# Side-chain replacements in a minibinder against 6-carboxy-5,6,7,8-tetrahydropterin synthase

The target is bacterial 6-carboxy-5,6,7,8-tetrahydropterin synthase.

Target sequence: MTLQIVLARKEHFCASHRLYNPDCDEEWNRHTYGPCSNPNGHGHNYFIEVYVAGITDPLTGMVMNLTDLKKILQTVILDNVDHKHLNLDVPFLQGIIPTTENVANAFWKELDPHFPNGSLKKLVLHETDKNWVEISR

Starting binder: QKNYKLFLLFKKKDGKYIITRIYNYKNGYSELEEEVFDSEKEFIKQAKKDLKENQDRDLSEEKIKRLINQ

Predicted starting complex, target first:
Amino acid sequence: MTLQIVLARKEHFCASHRLYNPDCDEEWNRHTYGPCSNPNGHGHNYFIEVYVAGITDPLTGMVMNLTDLKKILQTVILDNVDHKHLNLDVPFLQGIIPTTENVANAFWKELDPHFPNGSLKKLVLHETDKNWVEISR
Amino acid sequence: QKNYKLFLLFKKKDGKYIITRIYNYKNGYSELEEEVFDSEKEFIKQAKKDLKENQDRDLSEEKIKRLINQ
């Protein structure tokens, strides 16, 4: 039986967002999102955790190169979202209400093709120290 | 002491360079301030100053350029 090893990396970024559904009226938005629908938006310090499963390569001793994992996260996610307004300035979030759930789901979809099929096992997106969402396969 | 938490956004739009400052207040209120630059050099100078003064982040010029050219 070959053990499957899970490799993890944590990164952080800051961004702003507004929770607003343009298909609904002002009263619905205010009732549903409260202050989070404020037109000015508000900022968060986000943390992202990514978990990749694999078998250790006997020649290298690695599941994957951590430098490659870092570069994937940097180029696919962080370069696009860090210091950005999520509603307007992130092409792969266009048209998406940037709840933590929806942002995490979009991150998964962007990241998954960069890993061997099925090896992306879990993604955790922390919106605050106390609030996070988890996606797993 | 601080009645707010400051967040910085950076972008390039229509040939201008923009720093957006978002002030989150504890009561859920937020304020927004924009500073617009014609010069990339002056934008980067101010962005690095804002980052140093208001955050634990120290981003290189290269990193800031990558962020605004997405």

None of these binders has been made or tested; all structures and outcomes are computed predictions.

## N24K and Q55T

Given N to K at position 24 and Q to T at position 55, the binder is predicted to bind far worse. Its N24 rests against target H42 and G43 and hydrogen-bonds to the G43 backbone, while its Q55 is peripheral. Lysine may be too long for that bond. The starting design remains the current lead.

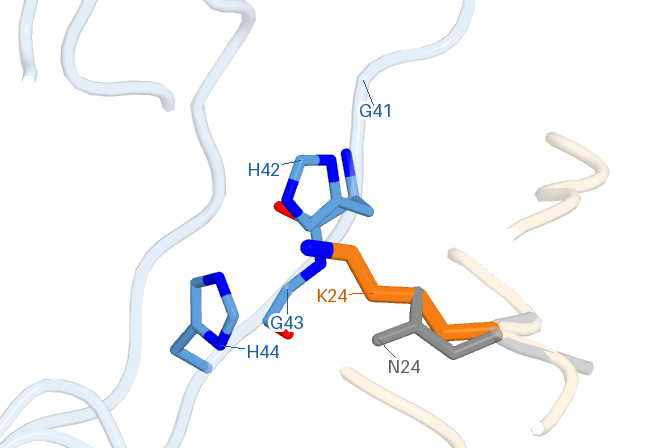
N24K overlaid on the earlier pose near target G41 to H44, with the old side chain gray, the new orange and target residues blue. The close-ups each come from a single predicted structure, whose polar contacts are dashed; the text counts only contacts that most of the models share.

## Q55V and K63Y

In this model, Q to V at position 55 with K to Y at position 63 appears to weaken binding greatly. Binder Q55 only grazes target C14 and H83, as binder K63 does target Q74 and D79. Such faint contacts do not explain the loss.

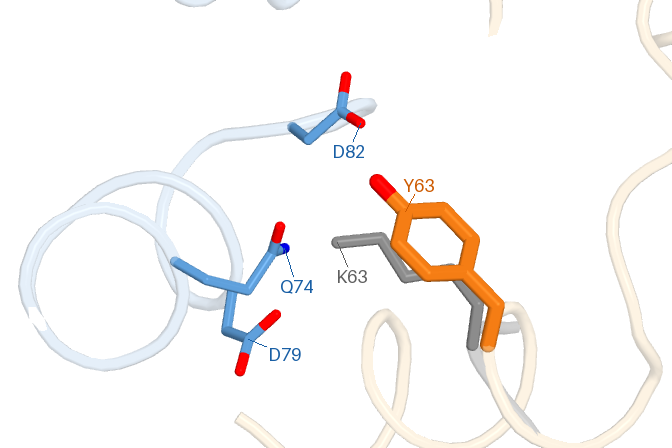
K63Y overlaid on the earlier pose, beside target Q74, D79 and D82.

## F7R and I22Q

For F to R at position 7 with I to Q at position 22, the predicted verdict is strongly detrimental. Binder F7 lies against target G43, H44 and N45, and binder I22 against target H42. Polar side chains probably cover this strand less well.

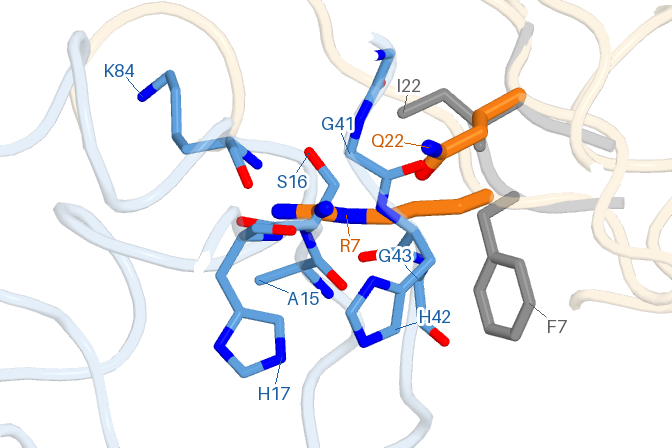
F7R and I22Q on the earlier pose, near target S16, H42 and G43.

## L8K and L67I

With L to K at position 8 and L to I at position 67, the binder is expected to bind about as well as before. Position 8 loses its backbone hydrogen bond to target H83, and position 67 trades target D79, D82 and K84 for H83. Binder L9 exchanges target S16, K84 and H85 for C14.

A new backbone bond from binder F10 to target H83 and a salt bridge from binder K13 to target D89 may compensate. Neither replacement is kept.

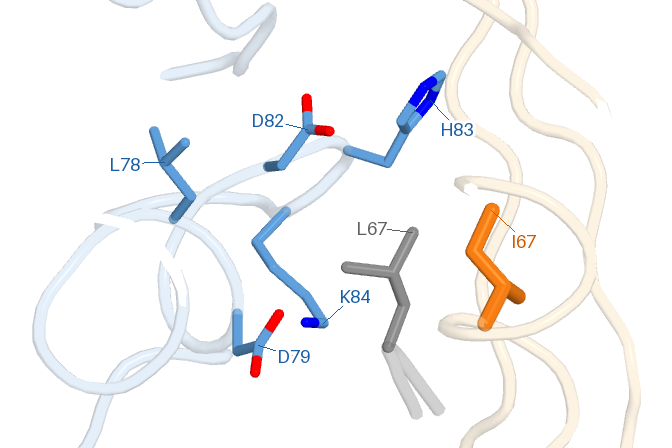
L67I beside target D79, D82, H83 and K84.

## K5Q and K41E

Modelled together, K to Q at position 5 and K to E at position 41 leave binding essentially unchanged. Either residue at position 5 just brushes target N45, and position 41 makes no lasting contact, which may explain the tolerance. The current lead stays.

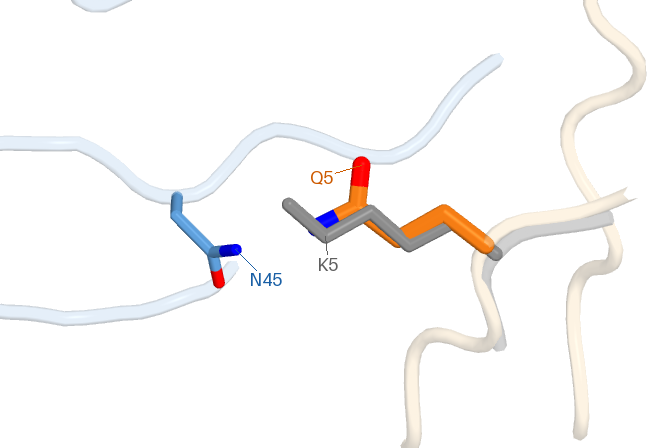
K5Q beside target N45.

## L32F and K63T

The computed verdict on L to F at position 32 with K to T at position 63 is severely detrimental. Binder L32 sits against target N40, where a rigid aromatic ring may not fit. The variant cannot be placed reliably, however, and the lost lysine could also matter.

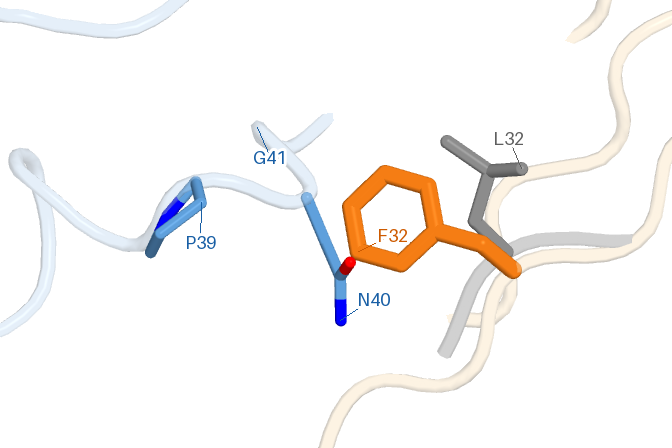
L32F overlaid on the earlier pose, near target P39, N40 and G41.

## I22L and N24D

If the binder receives I to L at position 22 and N to D at position 24, it is predicted to bind better. Both positions still lean on target H42, and binder D24 keeps the bond to the target G43 backbone while adding one to H42. A carboxylate is a good hydrogen-bond acceptor for histidine.

The backbone of binder G28 also gains bonds to target N38 and H42, although binder L9 lets go of target H85 and binder S30 of target N38. The richer network around H42 plausibly explains the gain, but neither replacement is isolated. This variant becomes the current lead.

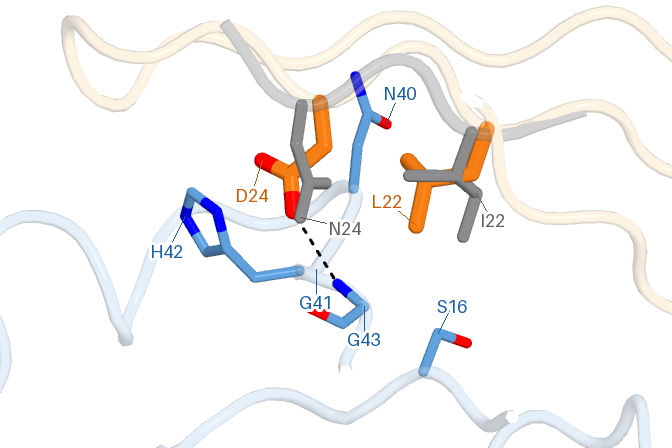
I22L and N24D among target S16 and N40 to G43.

## L9W, F10N and R66Q

In this model, L to W at position 9, F to N at position 10 and R to Q at position 66 leave a much poorer binder. Tryptophan may crowd target S16, H83 and K84, where binder L9 sits. Asparagine removes the ring lying on target H83, and neutral glutamine cannot keep the salt bridge to target D79.

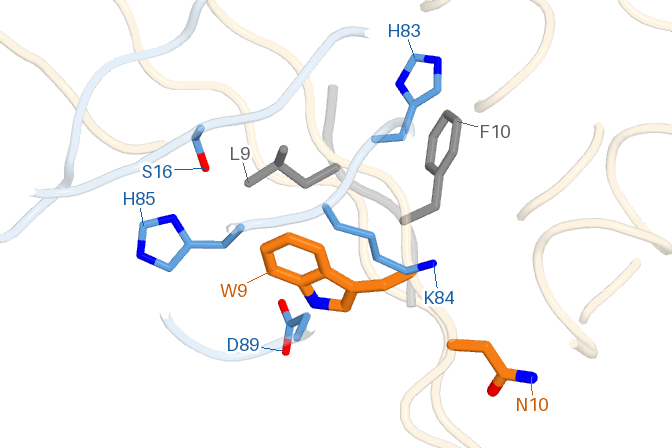
L9W and F10N on the earlier pose, near target S16, H83 and K84.

## L8F, D24F and R57H

For L to F at position 8, D to F at position 24 and R to H at position 57, the prediction is strongly unfavorable. Phenylalanine cannot reproduce binder D24's side-chain hydrogen bonds, and histidine is unlikely to preserve binder R57's salt bridge to target D82. Binder L8 bonds to target H83 through its backbone, so its part is less clear.

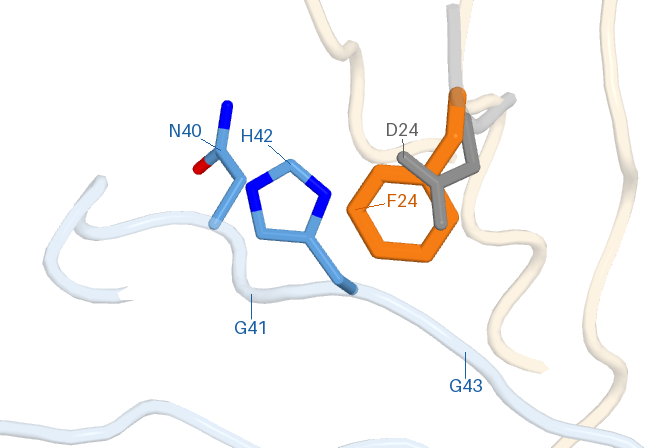
D24F overlaid on the earlier pose, beside target N40 to G43.

## L59M, K63M and L67E

Given L to M at position 59, K to M at position 63 and L to E at position 67, the binder is expected to bind far more weakly. Its L59 hardly reaches the target, but in the current lead K63 forms a salt bridge with target D82 and L67 rests on target D79, D82 and H83. Removing positive charge and adding negative charge probably suits this acidic patch poorly.

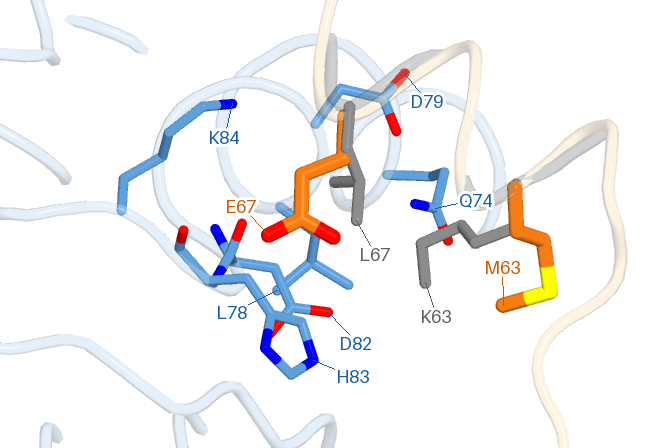
L67E and K63M on the earlier pose, near target D79, D82 and H83.

## F7M and K11L

As modelled, F to M at position 7 with K to L at position 11 appears to worsen binding. Binder M7 retains target G43 and H44 and adds C14 and A15, while binder F10 gains a backbone bond to target K84. However, binder L11 merely touches target D89, where lysine forms a salt bridge. Losing that pairing, the aromatic ring or both seems to outweigh the added contacts.

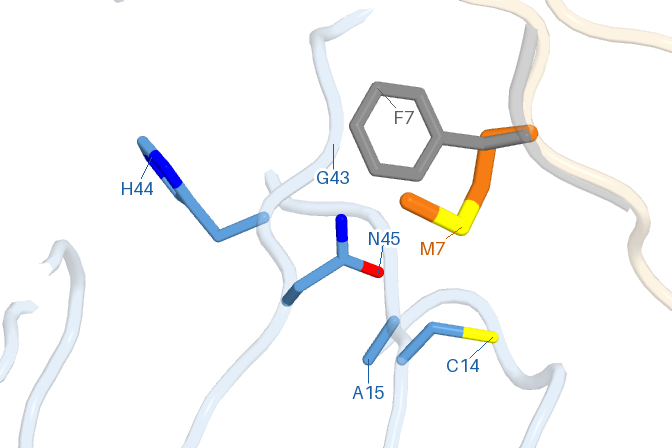
F7M among target C14, A15, G43 and H44.

## D24S, Y29K and L32E

The predicted verdict on D to S at position 24, Y to K at position 29 and L to E at position 32 is highly detrimental. Serine may be too short to link target H42 and G43, and glutamate puts charge where leucine covers target N40. Binder Y29 only skims target N38.

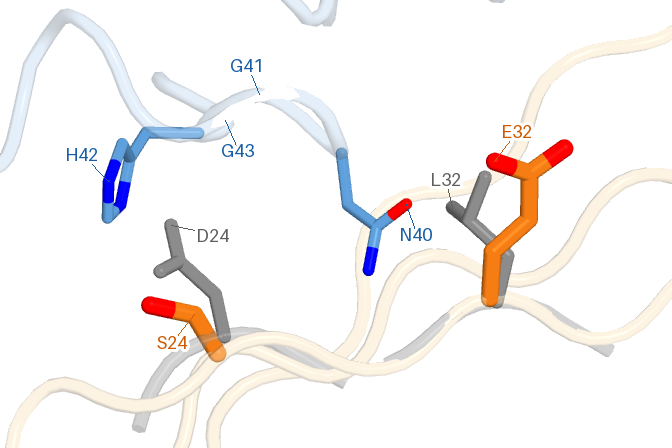
D24S and L32E on the earlier pose, beside target N40 to G43.

## Y29D, D56E and K63R

With Y to D at position 29, D to E at position 56 and K to R at position 63, the binder is expected to bind better. Binder D56 has no stable contact, whereas the longer E56 hydrogen-bonds to target H83. Binder R63 preserves the salt bridge to target D82, and binder D29 stays marginal, near target N38 and H42.

Elsewhere, binder L22 gains contact with target G41, while binder R57 loses its links to target D82 and H83. Glutamate's extra reach may help, but the credit cannot be divided. All three replacements join the current lead.

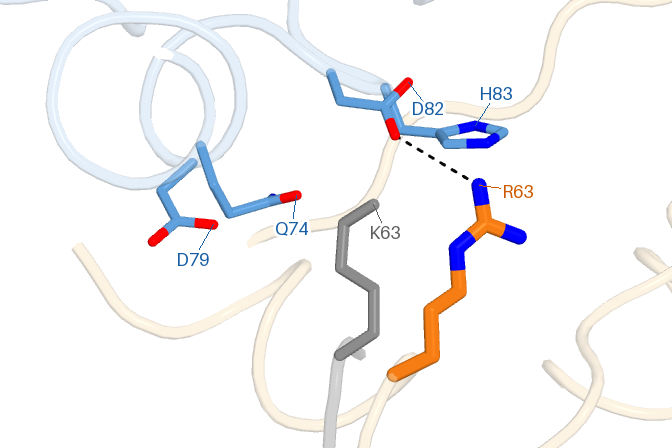
K63R beside target Q74, D79, D82 and H83.

## L9Y and S30T

In this model, L to Y at position 9 with S to T at position 30 sharply weakens binding. Like tryptophan, tyrosine may be too bulky beside target S16, H83 and K84. Binder S30 hydrogen-bonds with target N40 and G41, an arrangement that threonine's extra methyl could disturb.

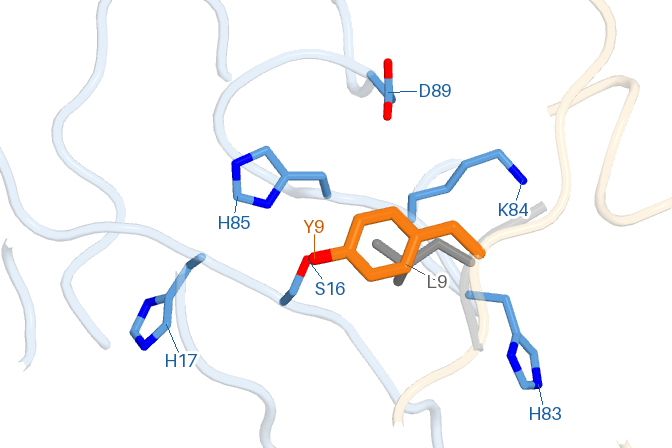
L9Y overlaid on the earlier pose, near target S16, H83 and K84.

## F7L, S30N and L67E

For F to L at position 7, S to N at position 30 and L to E at position 67, the computed verdict is a large loss. Leucine lacks the flat ring that covers target G43 and H44, and asparagine may overshoot the target G41 backbone. Glutamate again risks repelling target D82.

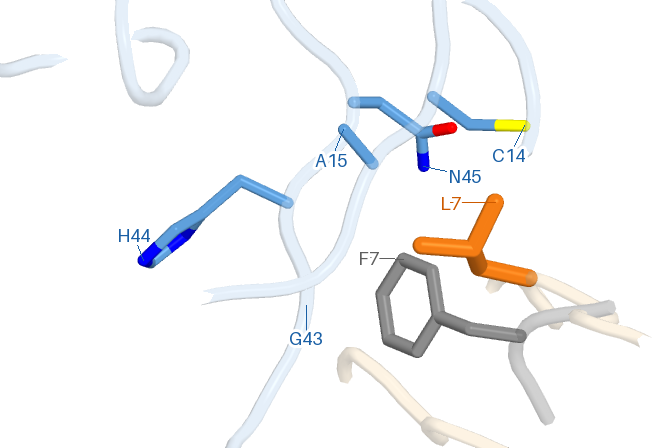
F7L overlaid on the earlier pose, near target G43, H44 and N45.

## K11A and L67V

Given K to A at position 11 and L to V at position 67, the binder is predicted to bind much worse. Alanine cannot form the salt bridge to target D89, and the shorter valine may fall short of target D82 and H83.

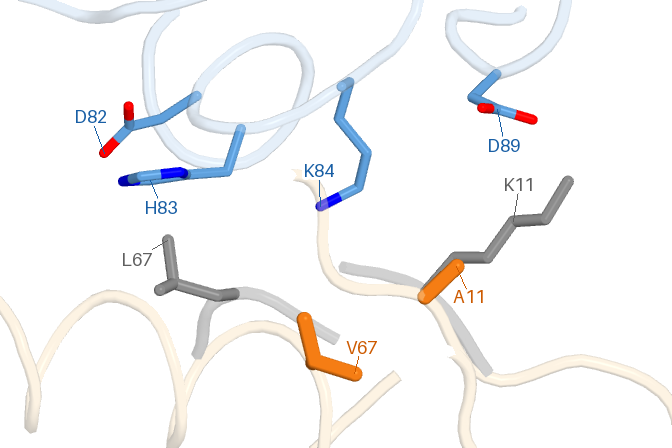
L67V and K11A on the earlier pose, near target D82, H83 and D89.

## F10T and L32F

Modelling F to T at position 10 with L to F at position 32 yields a far weaker binder. Binder F10 bonds through its backbone to target H83 and K84, and its ring may steady that pairing. Phenylalanine beside target N40 also accompanies an earlier steep decline, so either replacement could be responsible.

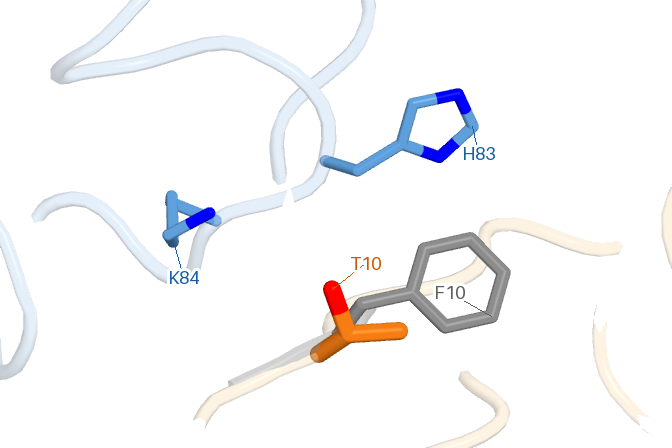
F10T overlaid on the earlier pose, beside target H83 and K84.

## L32T and L67Q

The predicted effect of L to T at position 32 with L to Q at position 67 is strongly detrimental. The first leucine covers target N40, and the second target D82 and H83. Although those partners are polar, they appear to favor a nonpolar surface here.

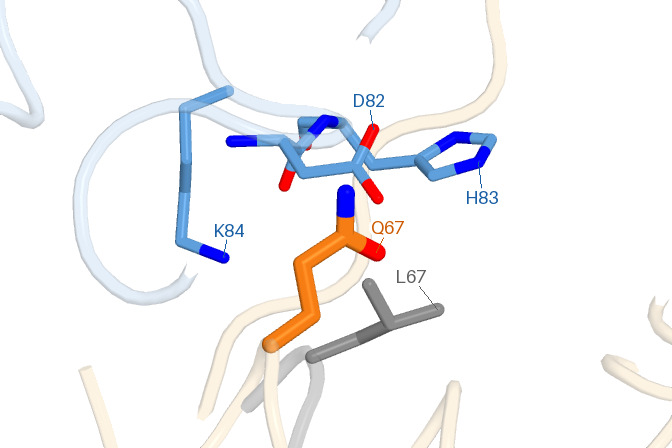
L67Q overlaid on the earlier pose, near target D82, H83 and K84.

## F7Q, L9N and G28S

With F to Q at position 7, L to N at position 9 and G to S at position 28, the binder is expected to bind far worse. The amides remove hydrophobic surface facing target G43, H44, S16 and H83. Serine may also disfavor the backbone shape that lets binder G28 bond to target N38 and H42.

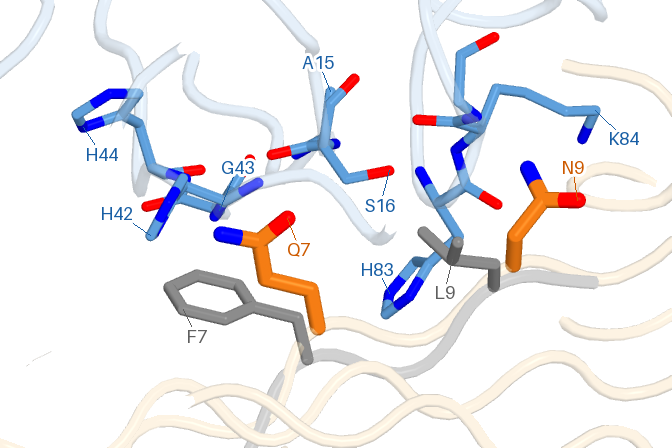
L9N and F7Q on the earlier pose, near target S16, G43, H44 and H83.

## What this target wants from a binder

The best design overall carries L22, D24, D29, E56 and R63, has a confidently modelled interface, and is predicted to bind better than the start.

Final binder: QKNYKLFLLFKKKDGKYIITRLYDYKNGDSELEEEVFDSEKEFIKQAKKDLKENQERDLSEERIKRLINQ

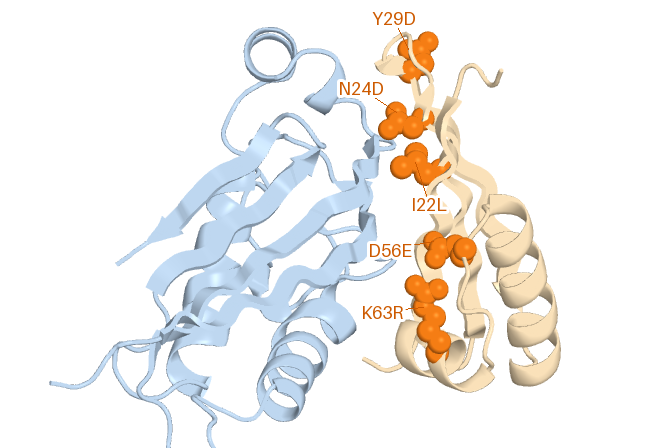
The final complex, with the target pale blue, the binder pale orange and changed side chains as orange spheres.

Along target N38 to H44, the predictions favor a binder with aromatic F7, aliphatic L22 and L32, an acceptor at D24, and small G28 and S30. Around target H83, they favor binder L9, F10 and L67 for packing, backbone bonds from positions 8 and 10, and the reach of E56. Binder K11, R63 and R66 supply positive partners for target D89, D82 and D79, respectively.

The predictions disfavor bulky rings at binder positions 9 and 32, polar replacements of the interface hydrophobes, negative charge at 67, and neutralizing those positive partners. Because every variant combines replacements, each single-position preference remains an inference.